# Fitting a nanobody to an insect 10 kDa heat shock protein

How does a binder hold a surface that mixes small hydrophobic side chains, charged groups and exposed backbone? Nonpolar atoms gain from being covered, whereas polar atoms need new partners when they give up their water. That is the problem posed by this site on the mitochondrial 10 kDa heat shock protein from Neoptera.

Target sequence: MASVATKFRPLFDRVLVKRLDAVKQSKGGIMLPESASKKIREATVIAVGPGARNQDGKPVPIDVNVGDRVLLPEYGGTAIQLDDDDSYTIFKESELLAKVE

Starting nanobody (VHH): QLQLVESGGGLVQAGGSMRLSCAASGSIINGLMGWHRQAPGKQRELVAAIVGDVPFYDDSVKGRFTISRDNTKNTVYLQMNSLKVEDTAVYYCARSDFGPGYWDYWGQGTQVTVSS

Numbering runs sequentially along each chain and follows no antibody scheme. Every structure and every verdict here comes from computed predictions of the interface, and no affinity has been measured.

The site joins the target's N-terminal stretch, M1 to R9, with a strand running from T44 to V48 and a loop carrying N65 and V66. In the starting design, the binder's CDR1 meets that loop, CDR2 covers target I46 and reaches the N-terminus, and CDR3 lies against target T6, K7, R9 and V48. This design is the first running best.

## 1. N30H and D58Y

With N30H in CDR1 and D58Y in CDR2, the variant is about as likely to bind as the starting design, by the model. H30 keeps the asparagine's contact with target N65 and adds a hydrogen bond to target D68. D58 rests against target M1 and bonds to the backbone of A2, while Y58 rests against both and bonds to the backbone of M1. Exposed hydrogen bonds compete with water, which may explain why the new one brings no net gain. Neither mutation is kept.

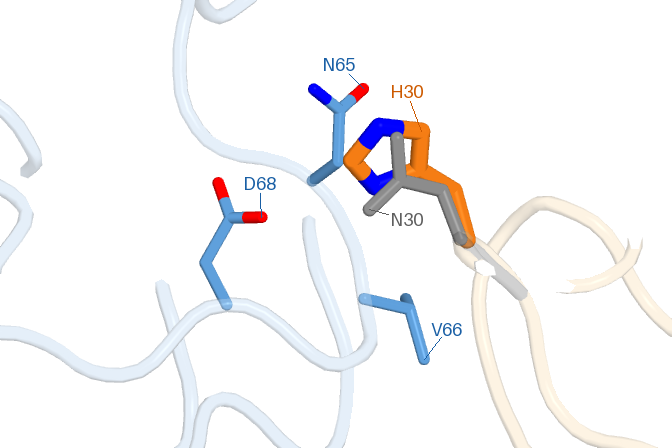
N30H is shown with target N65, V66 and D68, with the old side chain gray, the new one orange and the target residues blue. Throughout, dashed lines are the polar contacts of just the one model drawn; the description keeps to bonds found in a majority of the models.

## 2. V51L

V51L in CDR2 makes binding less likely in the model. Valine sits against target I46 and V66, but the leucine variant cannot be placed reliably. Both side chains are hydrophobic, so shape is the probable issue: leucine is longer and branches farther from the backbone. V51 stays.

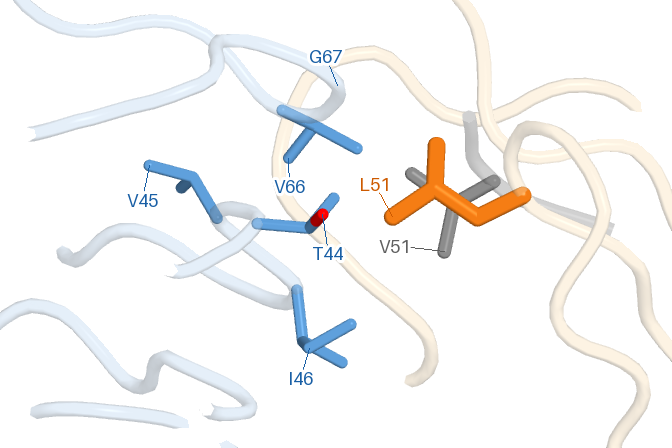
V51L is shown with target T44, V45, I46, V66 and G67.

## 3. F56L and Y102N

Combining F56L in CDR2 with Y102N in CDR3 leaves the predicted chance of binding about the same. F56 lies against target A5, T6 and I46, whereas leucine only grazes A5, T6 and Y88. Y102 contacts and hydrogen-bonds to target R9, whereas asparagine finds no lasting partner. Binder N30 also loses target N65. The contacts do not explain why these losses cost so little, and the running best is unchanged.

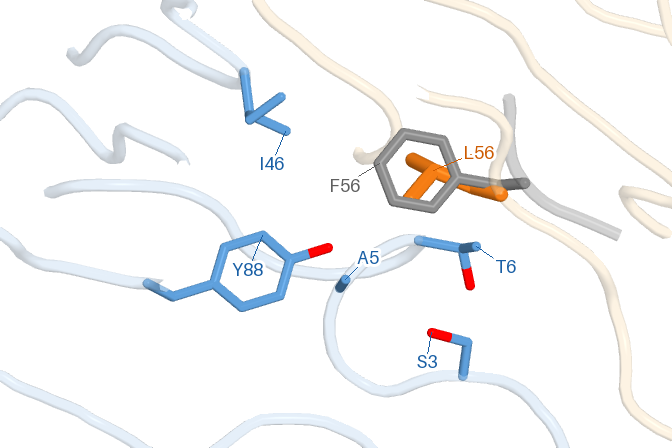
F56L appears beside target S3, A5, T6, I46 and Y88.

## 4. P100I

The CDR3 mutation P100I gives a variant that the model finds neither more nor less likely to bind. Proline leans on target T6 and K7, while isoleucine just brushes T6 and F8. Apparently the proline ring and its packing are replaceable, but the mutation is not carried forward.

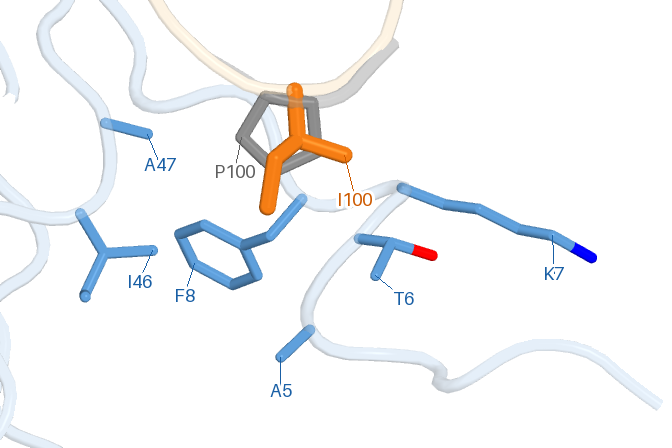
P100I is drawn among target A5, T6, K7, F8, I46 and A47.

## 5. L32D

After L32D in CDR1, the nanobody is predicted to be less likely to bind. Leucine makes only glancing contact with target V66, yet with aspartate the complex has no dependable arrangement. Perhaps a charge is costly beside that valine, or leucine helps support the binder's own loop. L32 is retained.

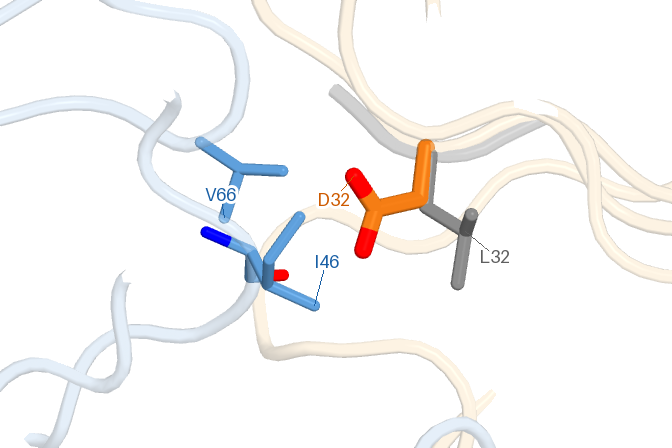
L32D is laid onto the earlier design's pose, with target I46 and V66.

## 6. N30L and F98R

Pairing N30L in CDR1 with F98R in CDR3 makes the variant more likely to bind, by the model. L30 touches target G67 as well as N65. R98 preserves the phenylalanine's backbone-to-backbone hydrogen bond with target V48 and now also presses against that residue, as arginine's long carbon stem allows. Elsewhere, the backbone of binder G101 gains a hydrogen bond to target R9, while binder V51 and V54 lose their packing against target I46.

A closer fit of CDR1 and CDR3 may outweigh those losses, although this variant cannot divide the credit between its mutations. Both enter the new running best.

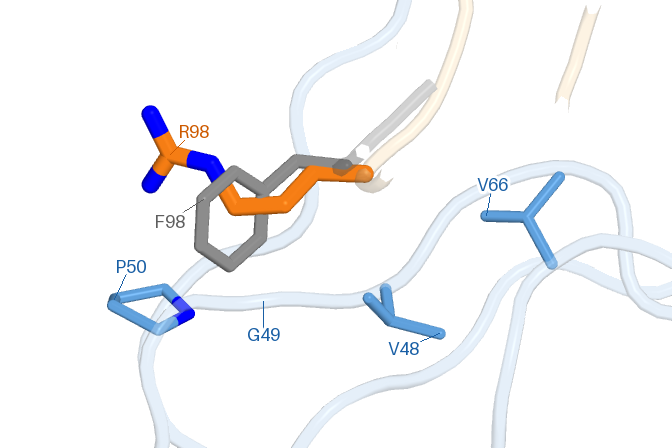
F98R is shown with target V48, G49, P50 and V66.

## 7. L32H

L32H in CDR1 lowers the modelled likelihood of binding. Histidine, like leucine, only skims target V66. Binder F56 and P100 even gain contacts with target S3 and K7, respectively, so the contacts do not account for the decline. Since aspartate also does worse here, the position seems to prefer a nonpolar side chain, and leucine stays.

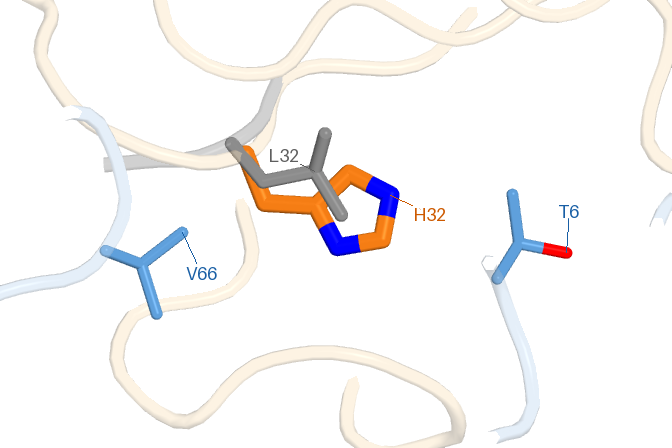
L32H appears next to target V66.

## 8. L30T and R98Y

The variant carrying L30T in CDR1 and R98Y in CDR3 is, by the model, less likely to bind than the running best. The shorter threonine keeps target N65 but loses G67. Tyrosine holds the backbone bond to target V48 without arginine's packing. Binder G101 loses its bond to target R9, and binder V51 recovers target I46. This largely undoes the contact changes of variant 6, plausibly explaining the decline, though either mutation could be responsible. L30 and R98 remain.

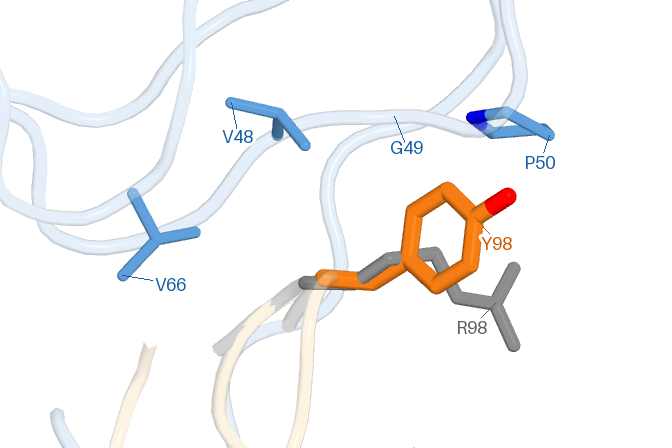
R98Y is drawn with target V48, G49, P50 and V66.

## 9. G31D and F56Y

Together, G31D in CDR1 and F56Y in CDR2 make binding far less likely in the prediction. Beforehand, G31 forms a backbone-to-backbone hydrogen bond with target V66, and F56 covers target A5, T6 and I46. Afterwards, no trustworthy placement emerges. Aspartate might crowd the close approach of the backbones, or tyrosine's hydroxyl might be buried without a partner. The effects cannot be separated here, and both mutations are dropped.

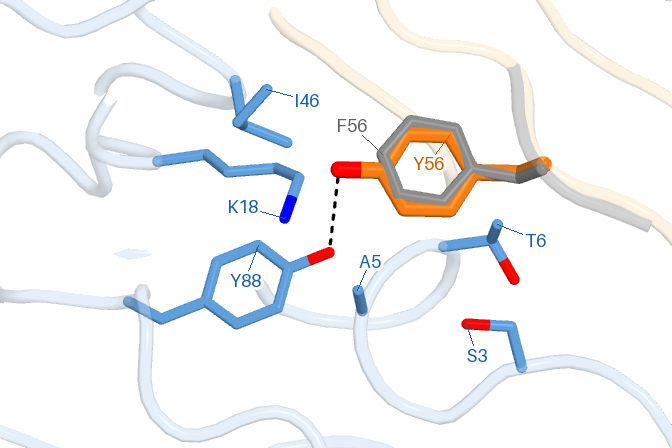
F56Y is shown among target S3, A5, T6, K18, I46 and Y88.

## 10. Y102D

Y102D in CDR3 has little effect on the computed likelihood of binding. Tyrosine lies along target R9, whereas aspartate hardly reaches it. Opposite charges need suitable geometry to form a salt bridge, and none appears here. Along with variant 3, this suggests that the side chain at 102 matters little. The running best keeps tyrosine.

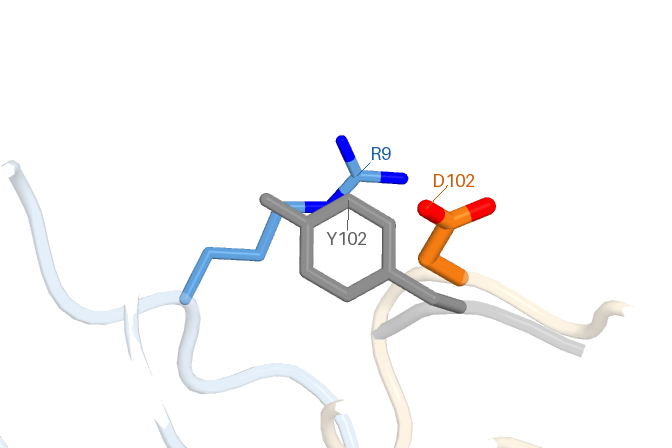
Y102D appears beside target R9.

## 11. R98L

With R98L in CDR3, the model judges the nanobody less likely to bind. Leucine retains both the backbone bond and the packing with target V48, and binder V54 regains target I46, so the contacts offer no clear cause. Arginine's charge, reach or comfort in water may matter. This single mutation does show that the model prefers arginine to leucine here, and R98 stays.

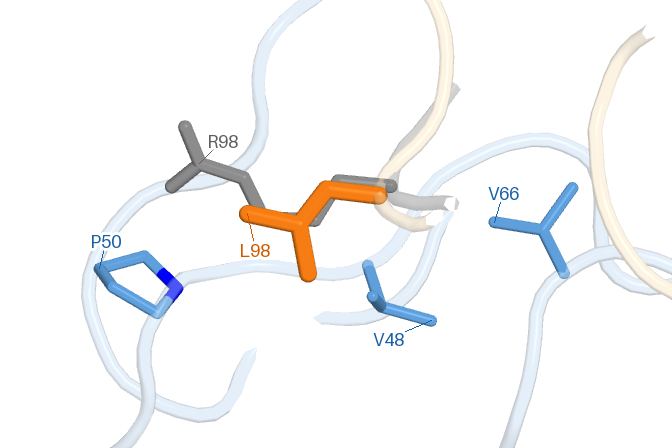
R98L is shown with target V48, P50 and V66.

## 12. G31V

G31V in CDR1 yields a variant far less likely to bind, according to the model. Glycine bonds backbone to backbone with target V66, while the valine variant has no well-defined position on the target. Glycine probably permits a close approach or a backbone conformation that a larger residue obstructs. That reading also fits variant 9, leaving the effect of F56Y unknown. G31 is retained.

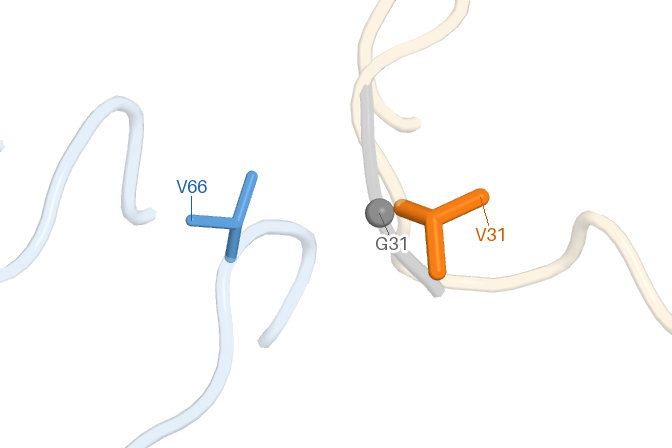
G31V is laid onto the earlier design's pose, beside target V66.

## 13. G99W

Introducing G99W into CDR3 leaves binding about equally likely in the model. Glycine lightly touches target I46, A47 and V66, whereas tryptophan settles against target R9 and P50. Binder V51 and V54 regain target I46, and binder F56 gains target S3. However, binder R98 loses its packing against target V48, and binder G101 and Y102 lose their contacts with target R9. Gains and losses appear to cancel, and G99 stays.

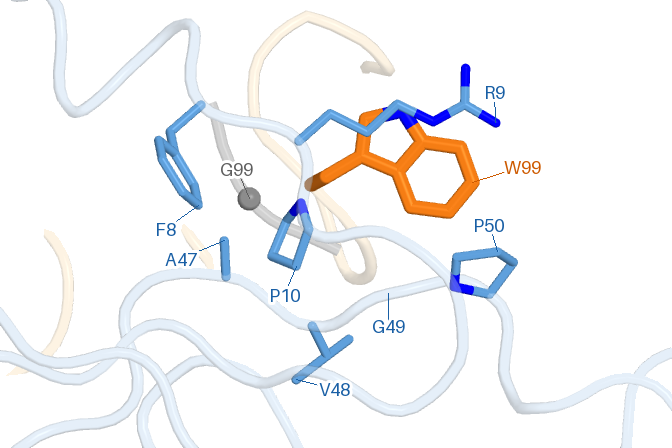
G99W is drawn among target F8, R9, P10, A47, V48, G49 and P50.

## 14. G101Y

G101Y in CDR3 raises the predicted likelihood of binding. Glycine offers a backbone hydrogen bond to target R9. Tyrosine instead lies against target R9 and P10 and hydrogen-bonds to the backbone of target V48. A ring tipped with a hydroxyl can thus bridge the N-terminal stretch and the strand. This seems to outweigh binder D58 losing its contacts with target M1 and binder R98 losing its packing against target V48. Y101 joins L30 and R98 in the running best.

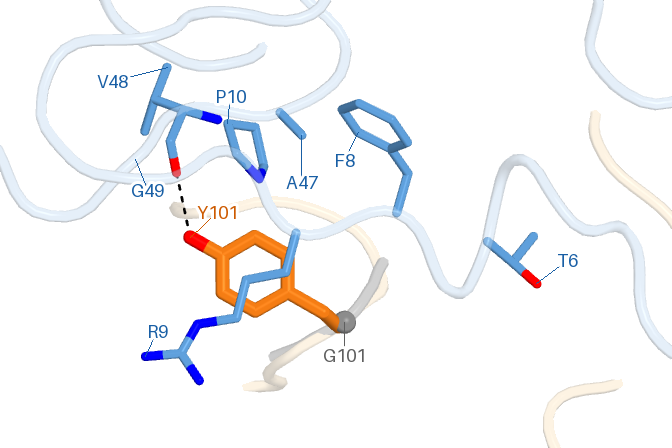
G101Y is shown with target T6, F8, R9, P10, A47, V48 and G49.

## 15. P100R

The P100R variant, altered in CDR3, is far less likely to bind by the model. Proline rests on target T6, but with arginine the prediction settles on no convincing complex. Isoleucine is tolerated in the earlier background, so losing proline is probably not the cause. Arginine may be too long for the space, or be repelled by target K7 and R9. The mutation is discarded.

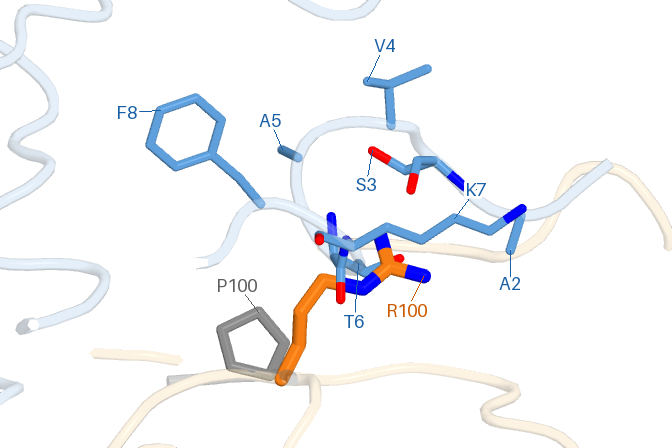
P100R is laid onto the earlier design's pose, with target A2, S3, V4, A5, T6, K7 and F8.

## 16. P100G

P100G in CDR3 makes the nanobody far more likely to bind, in the model's estimate. Proline's packing against target T6 gives way to a backbone-to-backbone hydrogen bond with that residue. Binder F56 gains target S3, and binder D58 recovers its packing and hydrogen bond with target M1.

Proline lacks a backbone NH, but isoleucine has one and brings no gain in variant 4. Glycine's small size and flexibility therefore seem to be what let the backbones meet, possibly helped by the neighbouring Y101. The mutation is kept.

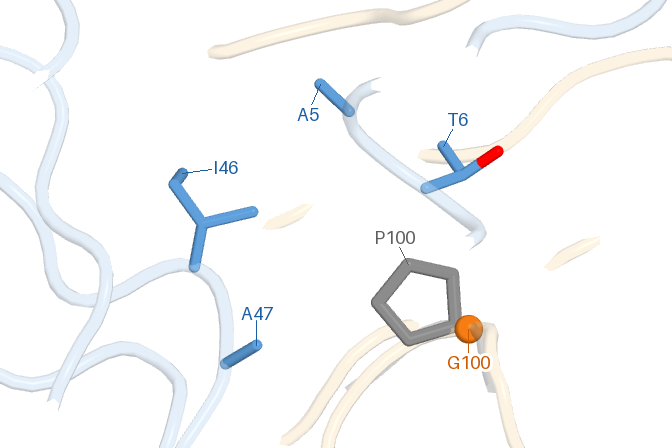
P100G appears with target A5, T6, I46 and A47.

## The final design and what this target wants

The best design overall carries N30L, F98R, P100G and G101Y. By the model, it is far more likely to bind than the starting nanobody, and its interface is predicted with confidence.

Final sequence: QLQLVESGGGLVQAGGSMRLSCAASGSIILGLMGWHRQAPGKQRELVAAIVGDVPFYDDSVKGRFTISRDNTKNTVYLQMNSLKVEDTAVYYCARSDRGGYYWDYWGQGTQVTVSS

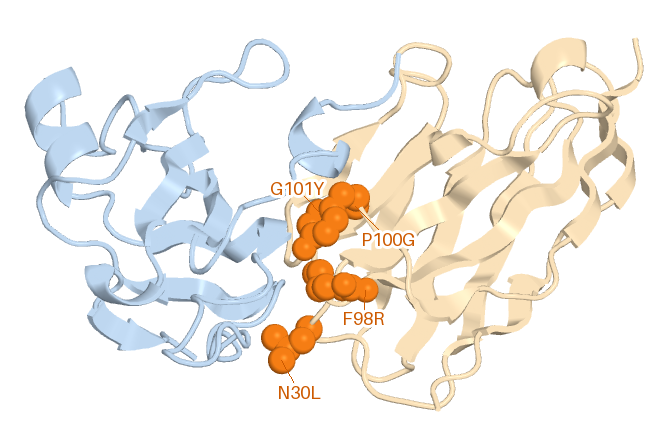
The whole final complex is shown with the target pale blue, the binder pale orange and the side chains that differ from the start as orange spheres.

The predictions favor a binder that pairs its backbone with the target's. Binder G31 bonds this way to target V66, R98 to target V48, framework D59 to target M1, and both G100 and Y101 to target T6. Glycine is the preferred residue at 31 and 100, probably because it allows that closeness.

Around these bonds, the favored side chains are arginine at 98 and tyrosine at 101, which in the final complex lies against target K7. Leucine at 30 covers target N65, G67 and D68, though its benefit is never isolated. Valine suits position 51 beside target V66, and nonpolar leucine suits 32. Binder L46, V54, F56 and D58 complete the interface, with F56 spanning target S3, A5, T6 and I46.

The predictions argue against a bulky residue at 31, arginine at 100, polar residues at 32, and leucine at 51 or 98. Positions 58, 99 and 102 appear more forgiving. Overall, they favor keeping the binder small where the backbones meet and placing larger side chains alongside.